# Substitutions in a minibinder against a Methylobacteriaceae sulfotransferase family protein

Our target was a sulfotransferase family protein from Methylobacteriaceae: MLIGVHYPKAGGSSIAAALQAAYGTSLLNDYDEAPALVESPATFDPINYFTRTFTIPSGIECVFGHLHINKYRHIAGAKRFVMLRHPVEALISTYYFFKSLPDDVGGVLLRYIKQSKMSILEMARIPIHTHHMSRTYFEGVDMSCFDLIGRHDRRDAFFTSLSALAGRPIDPGHQVNVTPRSDERSEMLADPQLMARLTDILRDDVRFYERHAYRD

Our starting design was a 72-residue minibinder: SKLYFKIVKALLKLWTALDDYKEKVEKAAPDDDPERNATVARIERYVKIVKRLTLKYMIKHKKADKEEAANN

Modelled complex:
């Protein structure tokens, strides 16, 4: 059994496509209870959620989605993986993704952020985003449970390691992350004062990323 | 709908302030300090209440906003 966390904005779309090609109908897409959704039972009522015993349907060989890994803590012999991205880069990518969506798409928090026309600095201070990695996604997780922790800036090494972990080729193909650039995104990435302020706001996640993402 | 929007804004500010205070308390004493841990637990209970209220009023705001759009 292979179980992966689709950490948002860390190249997970290319992982999902590669897993769909490799596993077909034996892939379980698990996106309904994303930890970053305020209305998710994993986030809204974590005590009751994490006392439940979750099962994986017969015939499934791989689970991948926006999930908290402790949902599947009881699955014997499972191999677990995640690909991470630098928290500031992930937040900027999330902000532009939200702006690109229609106003009637997404959860209640996303819709509120769009309607309020929040700056990225205001969005970063919402606790779900301030601690998006260290708390929202990985609170209560012994990170040694992951057989593979990859980095968005080391994609080829990640797919090599994931293929070895899976015991089959997991190939992203030659084109997966083609996203139109925004002049506003490029301006944010080039603004050293903004980047310093975001790094300070997200400092706990930056420390978490530095601690765990360089593990190999 | 404007009232619910203002309530959500106030709740998000309160949630942020509670989280900042929790961090200050956590950093001010060792992880095994019973007074630190009791204070952190109390803050976490308040955060749980504020989180539930924030969700409640975000839903009310979404519903009221849809009703206004449908009537205009």
């Amino acid at each position: 059994m292979l179980i992966g966390v689709h950490y948002p904005k860390a190249g997970g779309s290319s992982i999902a496509a590669a897993l769909q090609a490799a596993y077909g109908t034996s892939l379980l897409n698990d996106y309904d209870e994303a930890p970053a959704l305020v209305e998710s039972p994993a986030t809204f009522d974590p005590i009751n959620y994490f006392t439940r015993t979750f099962t994986i349907p017969s015939g499934i060989e791989c689970v991948f989605g926006h999930l908290h890994i402790n949902k599947y803590r009881h699955i014997a012999g499972a191999k677990r993986f995640v690909m991470l991205r630098h928290p500031v880069e992930a937040l900027i990518s999330t902000y532009y993704f939200f702006k690109s969506l229609p106003d009637d798409v997404g959860g209640v928090l996303l819709r509120y952020i769009k309607q309020s026309k929040m700056s990225i600095l205001e969005m970063a201070r919402i606790p779900i985003h301030t601690h998006h990695m260290s708390r929202t996604y990985f609170e209560g997780v012994d990170m040694s449970c992951f057989d593979l922790i990859g980095r968005h800036d080391r994609r080829d090494a990640f797919f090599t390691s994931l293929s070895a972990l899976a015991g089959r080729p997991i190939d992203p193909g030659h084109q997966v992350n083609v996203t139109p650039r925004s002049d506003e995104r490029s301006e944010m990435l080039a603004d050293p004062q903004l980047m310093a302020r975001l790094t300070d706001i997200l400092r706990d996640d930056v420390r978490f990323y530095e601690r765990h993402a360089y593990r190999d | 709908s404007k009232l619910y929007f203002k309530i959500v804004k106030a709740l998000l500010k309160l949630w942020t302030a509670l989280d900042d205070y929790k961090e200050k308390v956590e950093k001010a004493a060792p992880d095994d300090d019973p007074e630190r841990n009791a204070t952190v637990a109390r803050i976490e209970r308040y955060v749980k209440i504020v989180k539930r209220l924030t969700l409640k009023y975000m839903i009310k705001h979404k519903k009221a906003d849809k009703e206004e759009a449908a009537n205009n």

Let's look at where they met. The target offered a largely hydrophobic surface, including F44, Y112, P127 and I128, along with charged and polar residues such as R111, Q115, R125, H131 and R135. The binder laid two helices against this site.

Keep in mind that every structure and binding effect here was predicted by computation, and none was measured in a laboratory.

## Design 1: T39L

We begin with T39L, in the binder's second helix, where the threonine had no steady contact with the target. The variant's predicted interaction kept about the strength of the starting design. Leucine found no partner either, which probably explains the result, and the substitution was not kept.

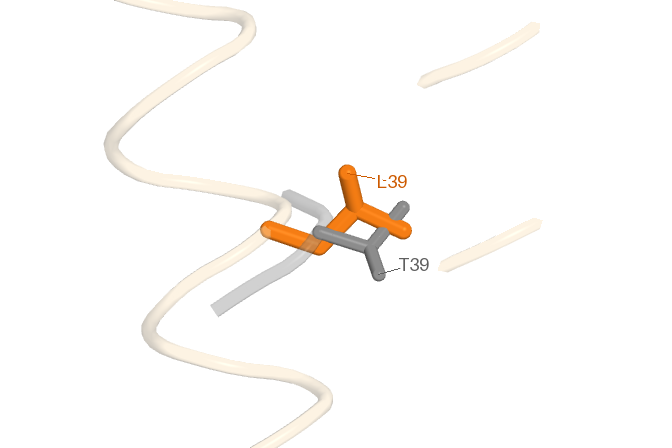
T39L, with the old side chain gray and the new one orange; target residues, blue in these close-ups, were too distant to draw. The close-ups each come from a single predicted structure, whose polar contacts are dashed; the text goes by what most predictions agree on, which may be fewer bonds.

## Design 2: V8G/W15H

V8G/W15H changed the first helix, where V8 rested on target Y112 and W15 lay against target P127 and I128. With this pair, the binder was expected to bind less tightly than the start. It could not be placed reliably on the target. Both substitutions removed hydrophobic surface, so either could have been responsible.

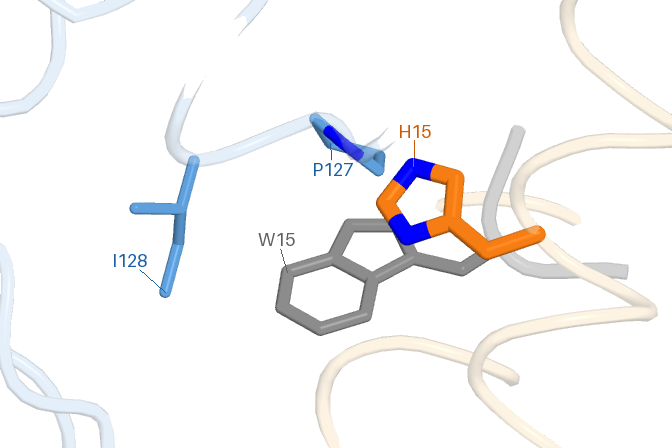
The W15H half of the pair, with target P127 and I128.

## Design 3: L12R

L12R replaced a first-helix leucine that leaned on target Y112. With arginine in place, the model suggested poorer binding than the start, and the binder's position was uncertain. A long, charged side chain was probably a poor match for this hydrophobic patch.

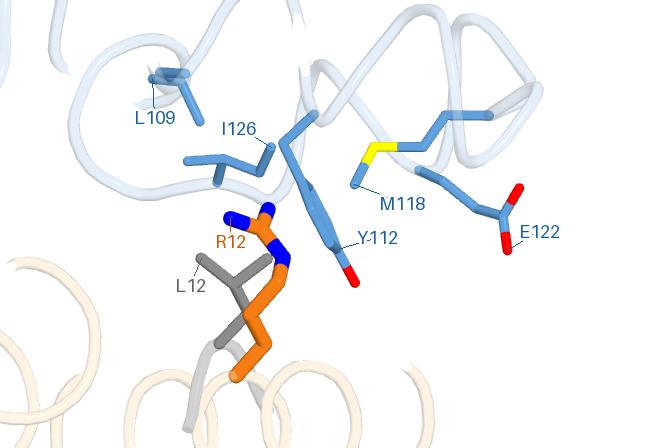
L12R laid onto the earlier pose, with target L109, Y112, M118, E122 and I126.

## Design 4: L12G

L12G put glycine in place of the same leucine beside target Y112. The predicted interaction lost strength against the start, with no dependable pose. Glycine leaves no side chain to pack and makes helices more flexible, and either effect could have mattered.

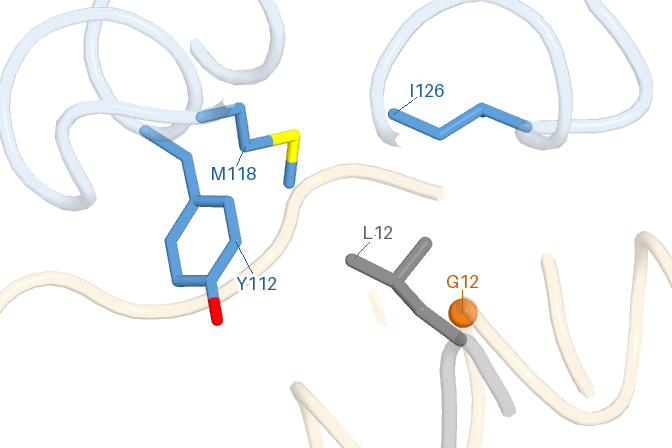
L12G laid onto the earlier pose, with target Y112, M118 and I126.

## Design 5: L55P

Over on the second helix, L55P replaced a leucine that touched target V38, E39 and F44. With proline, the binder was expected to bind less tightly than the start. No clear arrangement emerged, but proline cannot donate a backbone hydrogen bond and may have distorted the helix.

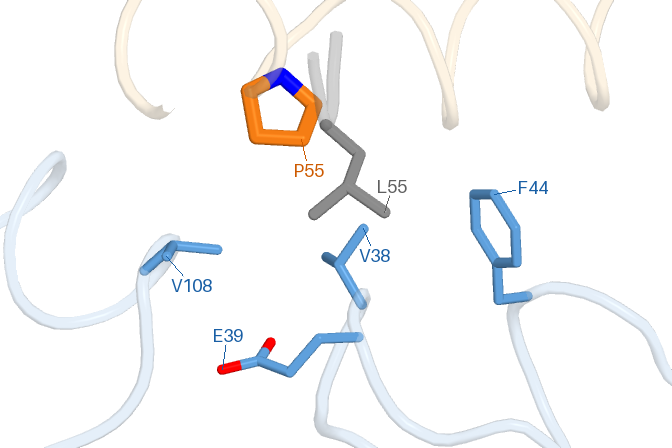
L55P laid onto the earlier pose, with target V38, E39, F44 and V108.

## Design 6: W15H

Now take W15H alone, at the tryptophan covering target P127 and I128. The prediction pointed to worse binding than the start, without a reliable placement. So this substitution was costly even without V8G, perhaps because histidine was too polar for those nonpolar partners.

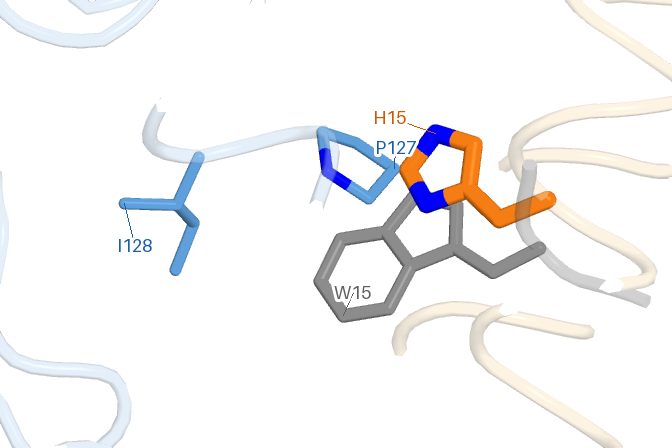
W15H beside target P127 and I128.

## Design 7: L12D

L12D brought aspartate to the position where leucine met target Y112. The modelled interaction lost strength against the start, which remained the best design so far, and the pose was unresolved. Arginine, glycine and aspartate had all fared worse here, suggesting that leucine's hydrophobic bulk was what mattered.

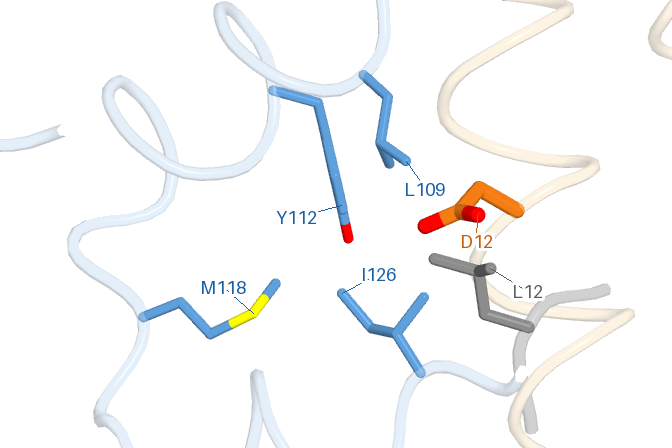
L12D with target L109, Y112, M118 and I126.

## Design 8: W15F/D65Q

W15F/D65Q involved both helices: W15 sat on target P127 and I128, while D65 hydrogen-bonded to target Q115. With this pair, the binder was expected to bind more tightly, and it became the best design so far.

The binder shifted. F15 met target F44 and P127, and Q65 only grazed target R111. Binder F5 and V8 moved from target Y112 to V108. Phenylalanine, unlike histidine, kept position 15 hydrophobic, which may have suited the patch, but we cannot credit either substitution alone. Both were carried forward.

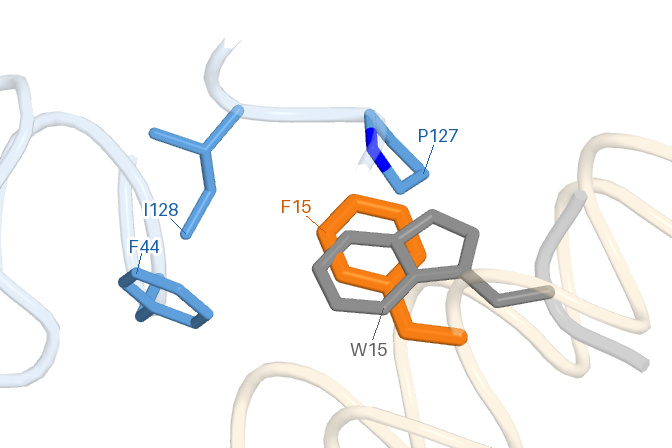
W15F with target F44, P127 and I128.

## Design 9: V47E

On that background, V47E replaced a second-helix valine with no lasting target contact. With glutamate in place, the model suggested far worse binding than the best design so far. There was no trustworthy pose, and the contacts did not explain the loss.

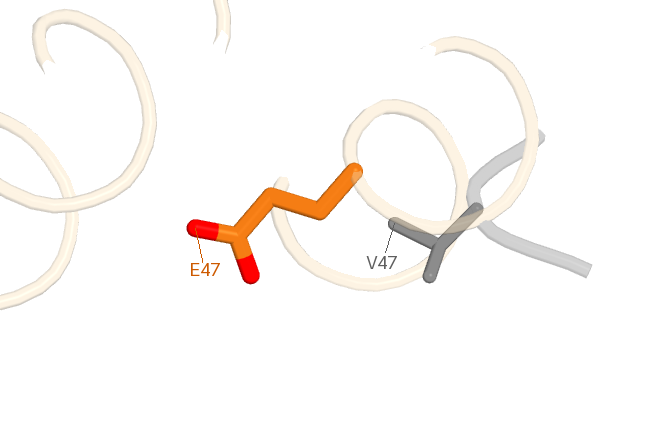
V47E, with no target residue near enough to draw.

## Design 10: K62D

K62D reversed the charge of a second-helix lysine, which at this stage formed a salt bridge with target E39. The predicted interaction gained strength over the best design so far.

The pose moved again, with D62 forming a salt bridge to target R111 and binder F5 returning to target Y112 and S116. Back in the starting design, K62 had sat near that same arginine, positive against positive, so an acid was probably the better match. W15F/K62D/D65Q went forward as the best design so far.

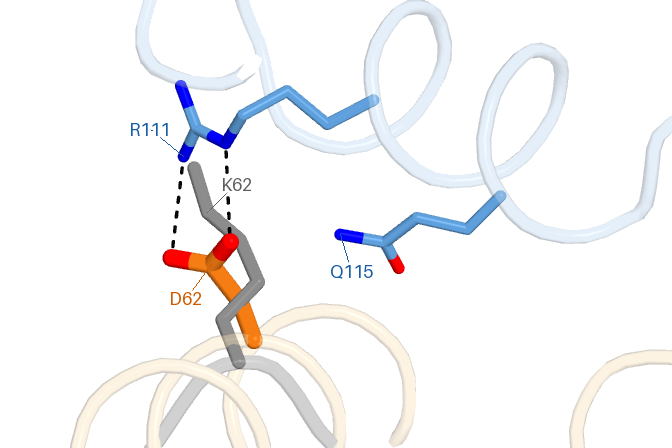
K62D with target R111 and Q115, the old binder laid onto the new pose.

## Design 11: K9T/E26D

K9T/E26D took us back to the first helix. K9 had a backbone hydrogen bond with target Y112, and E26 a salt bridge with target R135. With this pair, the binder was expected to bind less tightly.

T9 still hydrogen-bonded to target Y112, but D26 had no steady partner. Binder F5 also lost its backbone hydrogen bond to target Y112, and L12 came away from target I126. Aspartate may have been too short to reach the arginine, though the two substitutions were not separated.

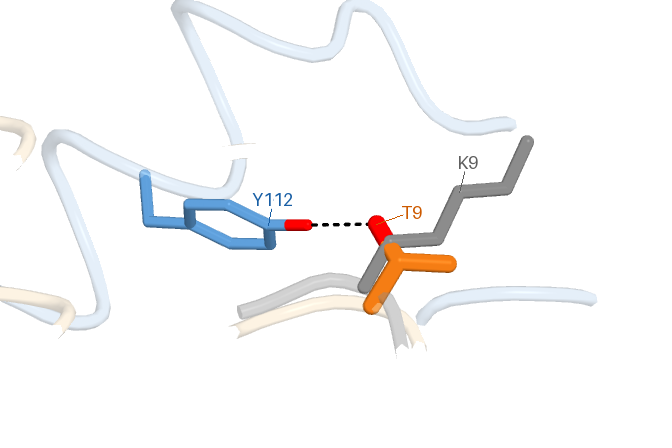
K9T beside target Y112.

## Design 12: D19A

D19A replaced a first-helix aspartate that touched target P127 and hydrogen-bonded to target H131. With alanine in place, predicted binding was far worse than for the best design so far, and no convincing pose remained. Alanine's side chain cannot form that hydrogen bond, a likely reason for the drop.

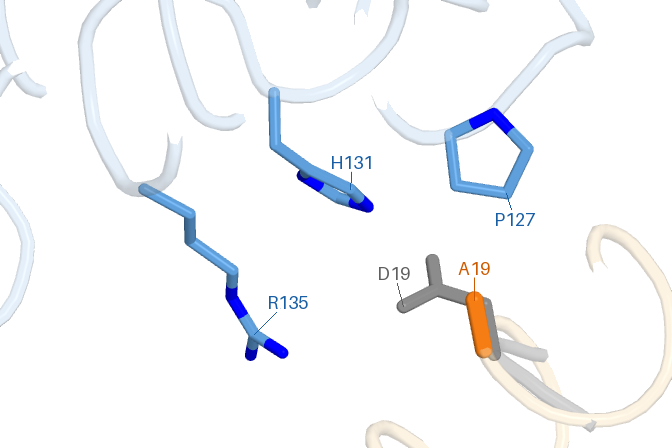
D19A laid onto the earlier pose, with target P127, H131 and R135.

## Design 13: T16L/L55M

Consider T16L/L55M. T16 hydrogen-bonded to the backbone of target R125, and L55 nestled against target V38 and E39. The computed interaction lost a great deal of strength, leaving the placement uncertain. Losing threonine's hydroxyl, adding bulk there, or introducing a more flexible methionine could each have contributed.

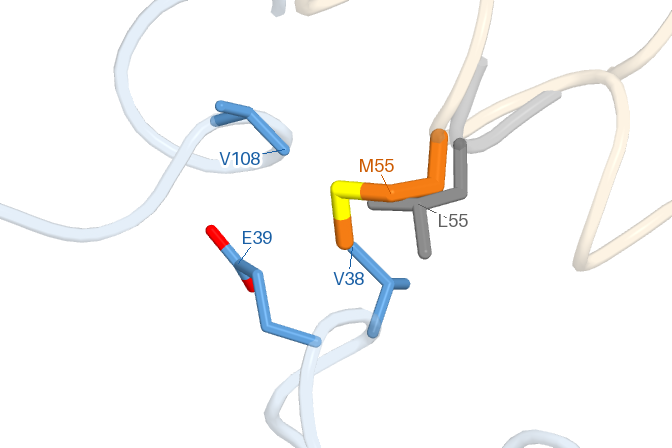
L55M laid onto the earlier pose, with target V38, E39 and V108.

## Design 14: V8L

V8L added one carbon to the side chain resting on target Y112. With leucine, the binder was expected to bind far less tightly than the best design so far. The model settled on no reliable pose, but the result suggests that size or shape mattered here as well as hydrophobicity.

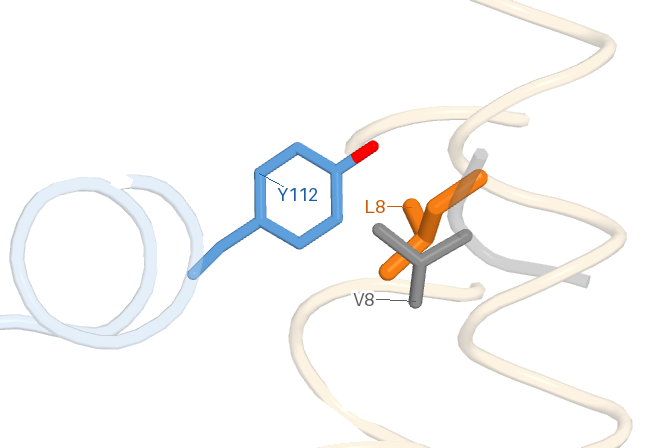
V8L beside target Y112.

## Design 15: Q65Y

Q65Y changed a second-helix glutamine that just brushed target Q115. With tyrosine in place, the prediction indicated far worse binding and gave no firm placement. The ring may have been too bulky for this polar edge, although so light a contact hardly explains the size of the loss.

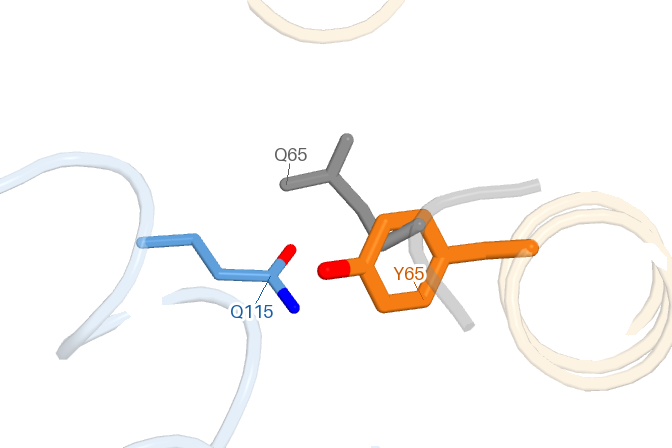
Q65Y beside target Q115.

## Design 16: L12R

L12R came up again, now in the best design so far, where the leucine touched target Y112 and I126. The predicted interaction was far weaker, and its geometry unclear. As before, the likely cause was trading hydrophobic packing for a charge.

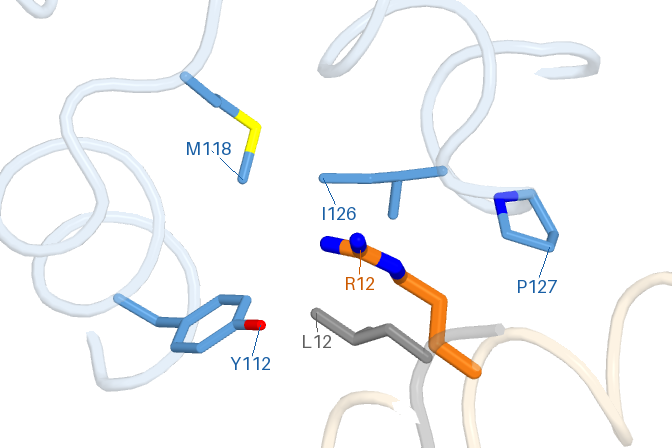
L12R with target Y112, M118, I126 and P127.

## Design 17: L12R/E26N

L12R/E26N changed both that leucine, against target Y112 and I126, and the glutamate paired with target R135. The binder was expected to bind far less tightly than the best design so far, and could not be positioned with confidence. Asparagine cannot form a salt bridge, but L12R alone had already produced a large loss, so the effect of E26N stayed unknown.

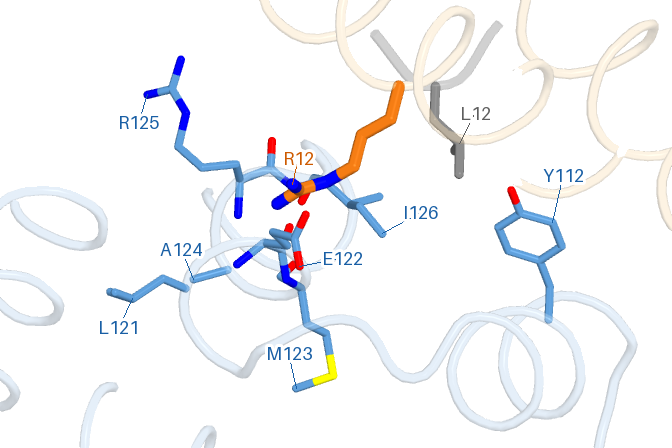
L12R laid onto the earlier pose, with target Y112 and L121 through I126.

## Design 18: V47E

V47E was next made on the W15F/K62D/D65Q background, where the valine still had no steady target contact. With glutamate in place, the model suggested far better binding than the best design so far, and the substitution was kept.

The binder shifted, and E47 formed a salt bridge with target R135. Binder F15 gained contact with target T130 and H131, and T16 packed against target R125. Meanwhile, target Y112 lost its backbone hydrogen bonds with binder F5 and K9 and its packing with L12.

Recall that this substitution had fared far worse in design 9. The backgrounds differed only by K62D, which may have positioned the binder so that E47 could reach the arginine.

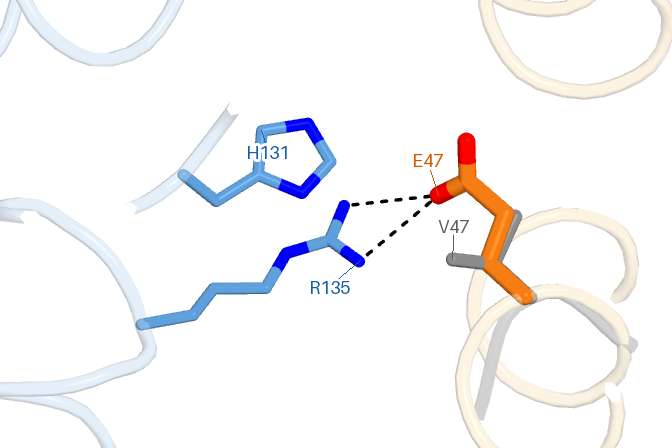
V47E with target H131 and R135, the old binder laid onto the new pose.

## What this target wants from a binder

The best design overall, predicted to bind far better than the start, carried W15F/V47E/K62D/D65Q: SKLYFKIVKALLKLFTALDDYKEKVEKAAPDDDPERNATVARIERYEKIVKRLTLKYMIKHDKAQKEEAANN

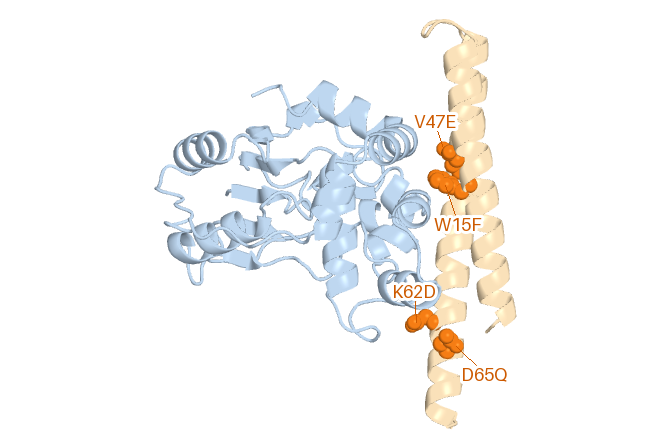
The final complex, with the target pale blue, the binder pale orange and side chains that differ from the start as orange spheres.

So what did the predictions favor? First, they favored a closely fitted hydrophobic face. Binder F5 and V8 lay on target Y112, L12 on target I126, and F15 on target P127, T130 and H131. From the second helix, L55 met target V38 and I128, and M58 met target L109 and Y112.

Second, they favored acids facing the target's arginines: binder D62 at target R111 and, with D62 present, E47 at target R135. They also favored keeping binder D19, which in the final model hydrogen-bonded to target H131 and formed a salt bridge with target R203.

As for what to avoid in the binder, the predictions went against charge or glycine at position 12, histidine at 15, alanine at 19, proline at 55, and the larger leucine at 8 and tyrosine at 65. Glutamate at 47 was favored only alongside aspartate at 62, so each preference belongs to the background in which it was predicted.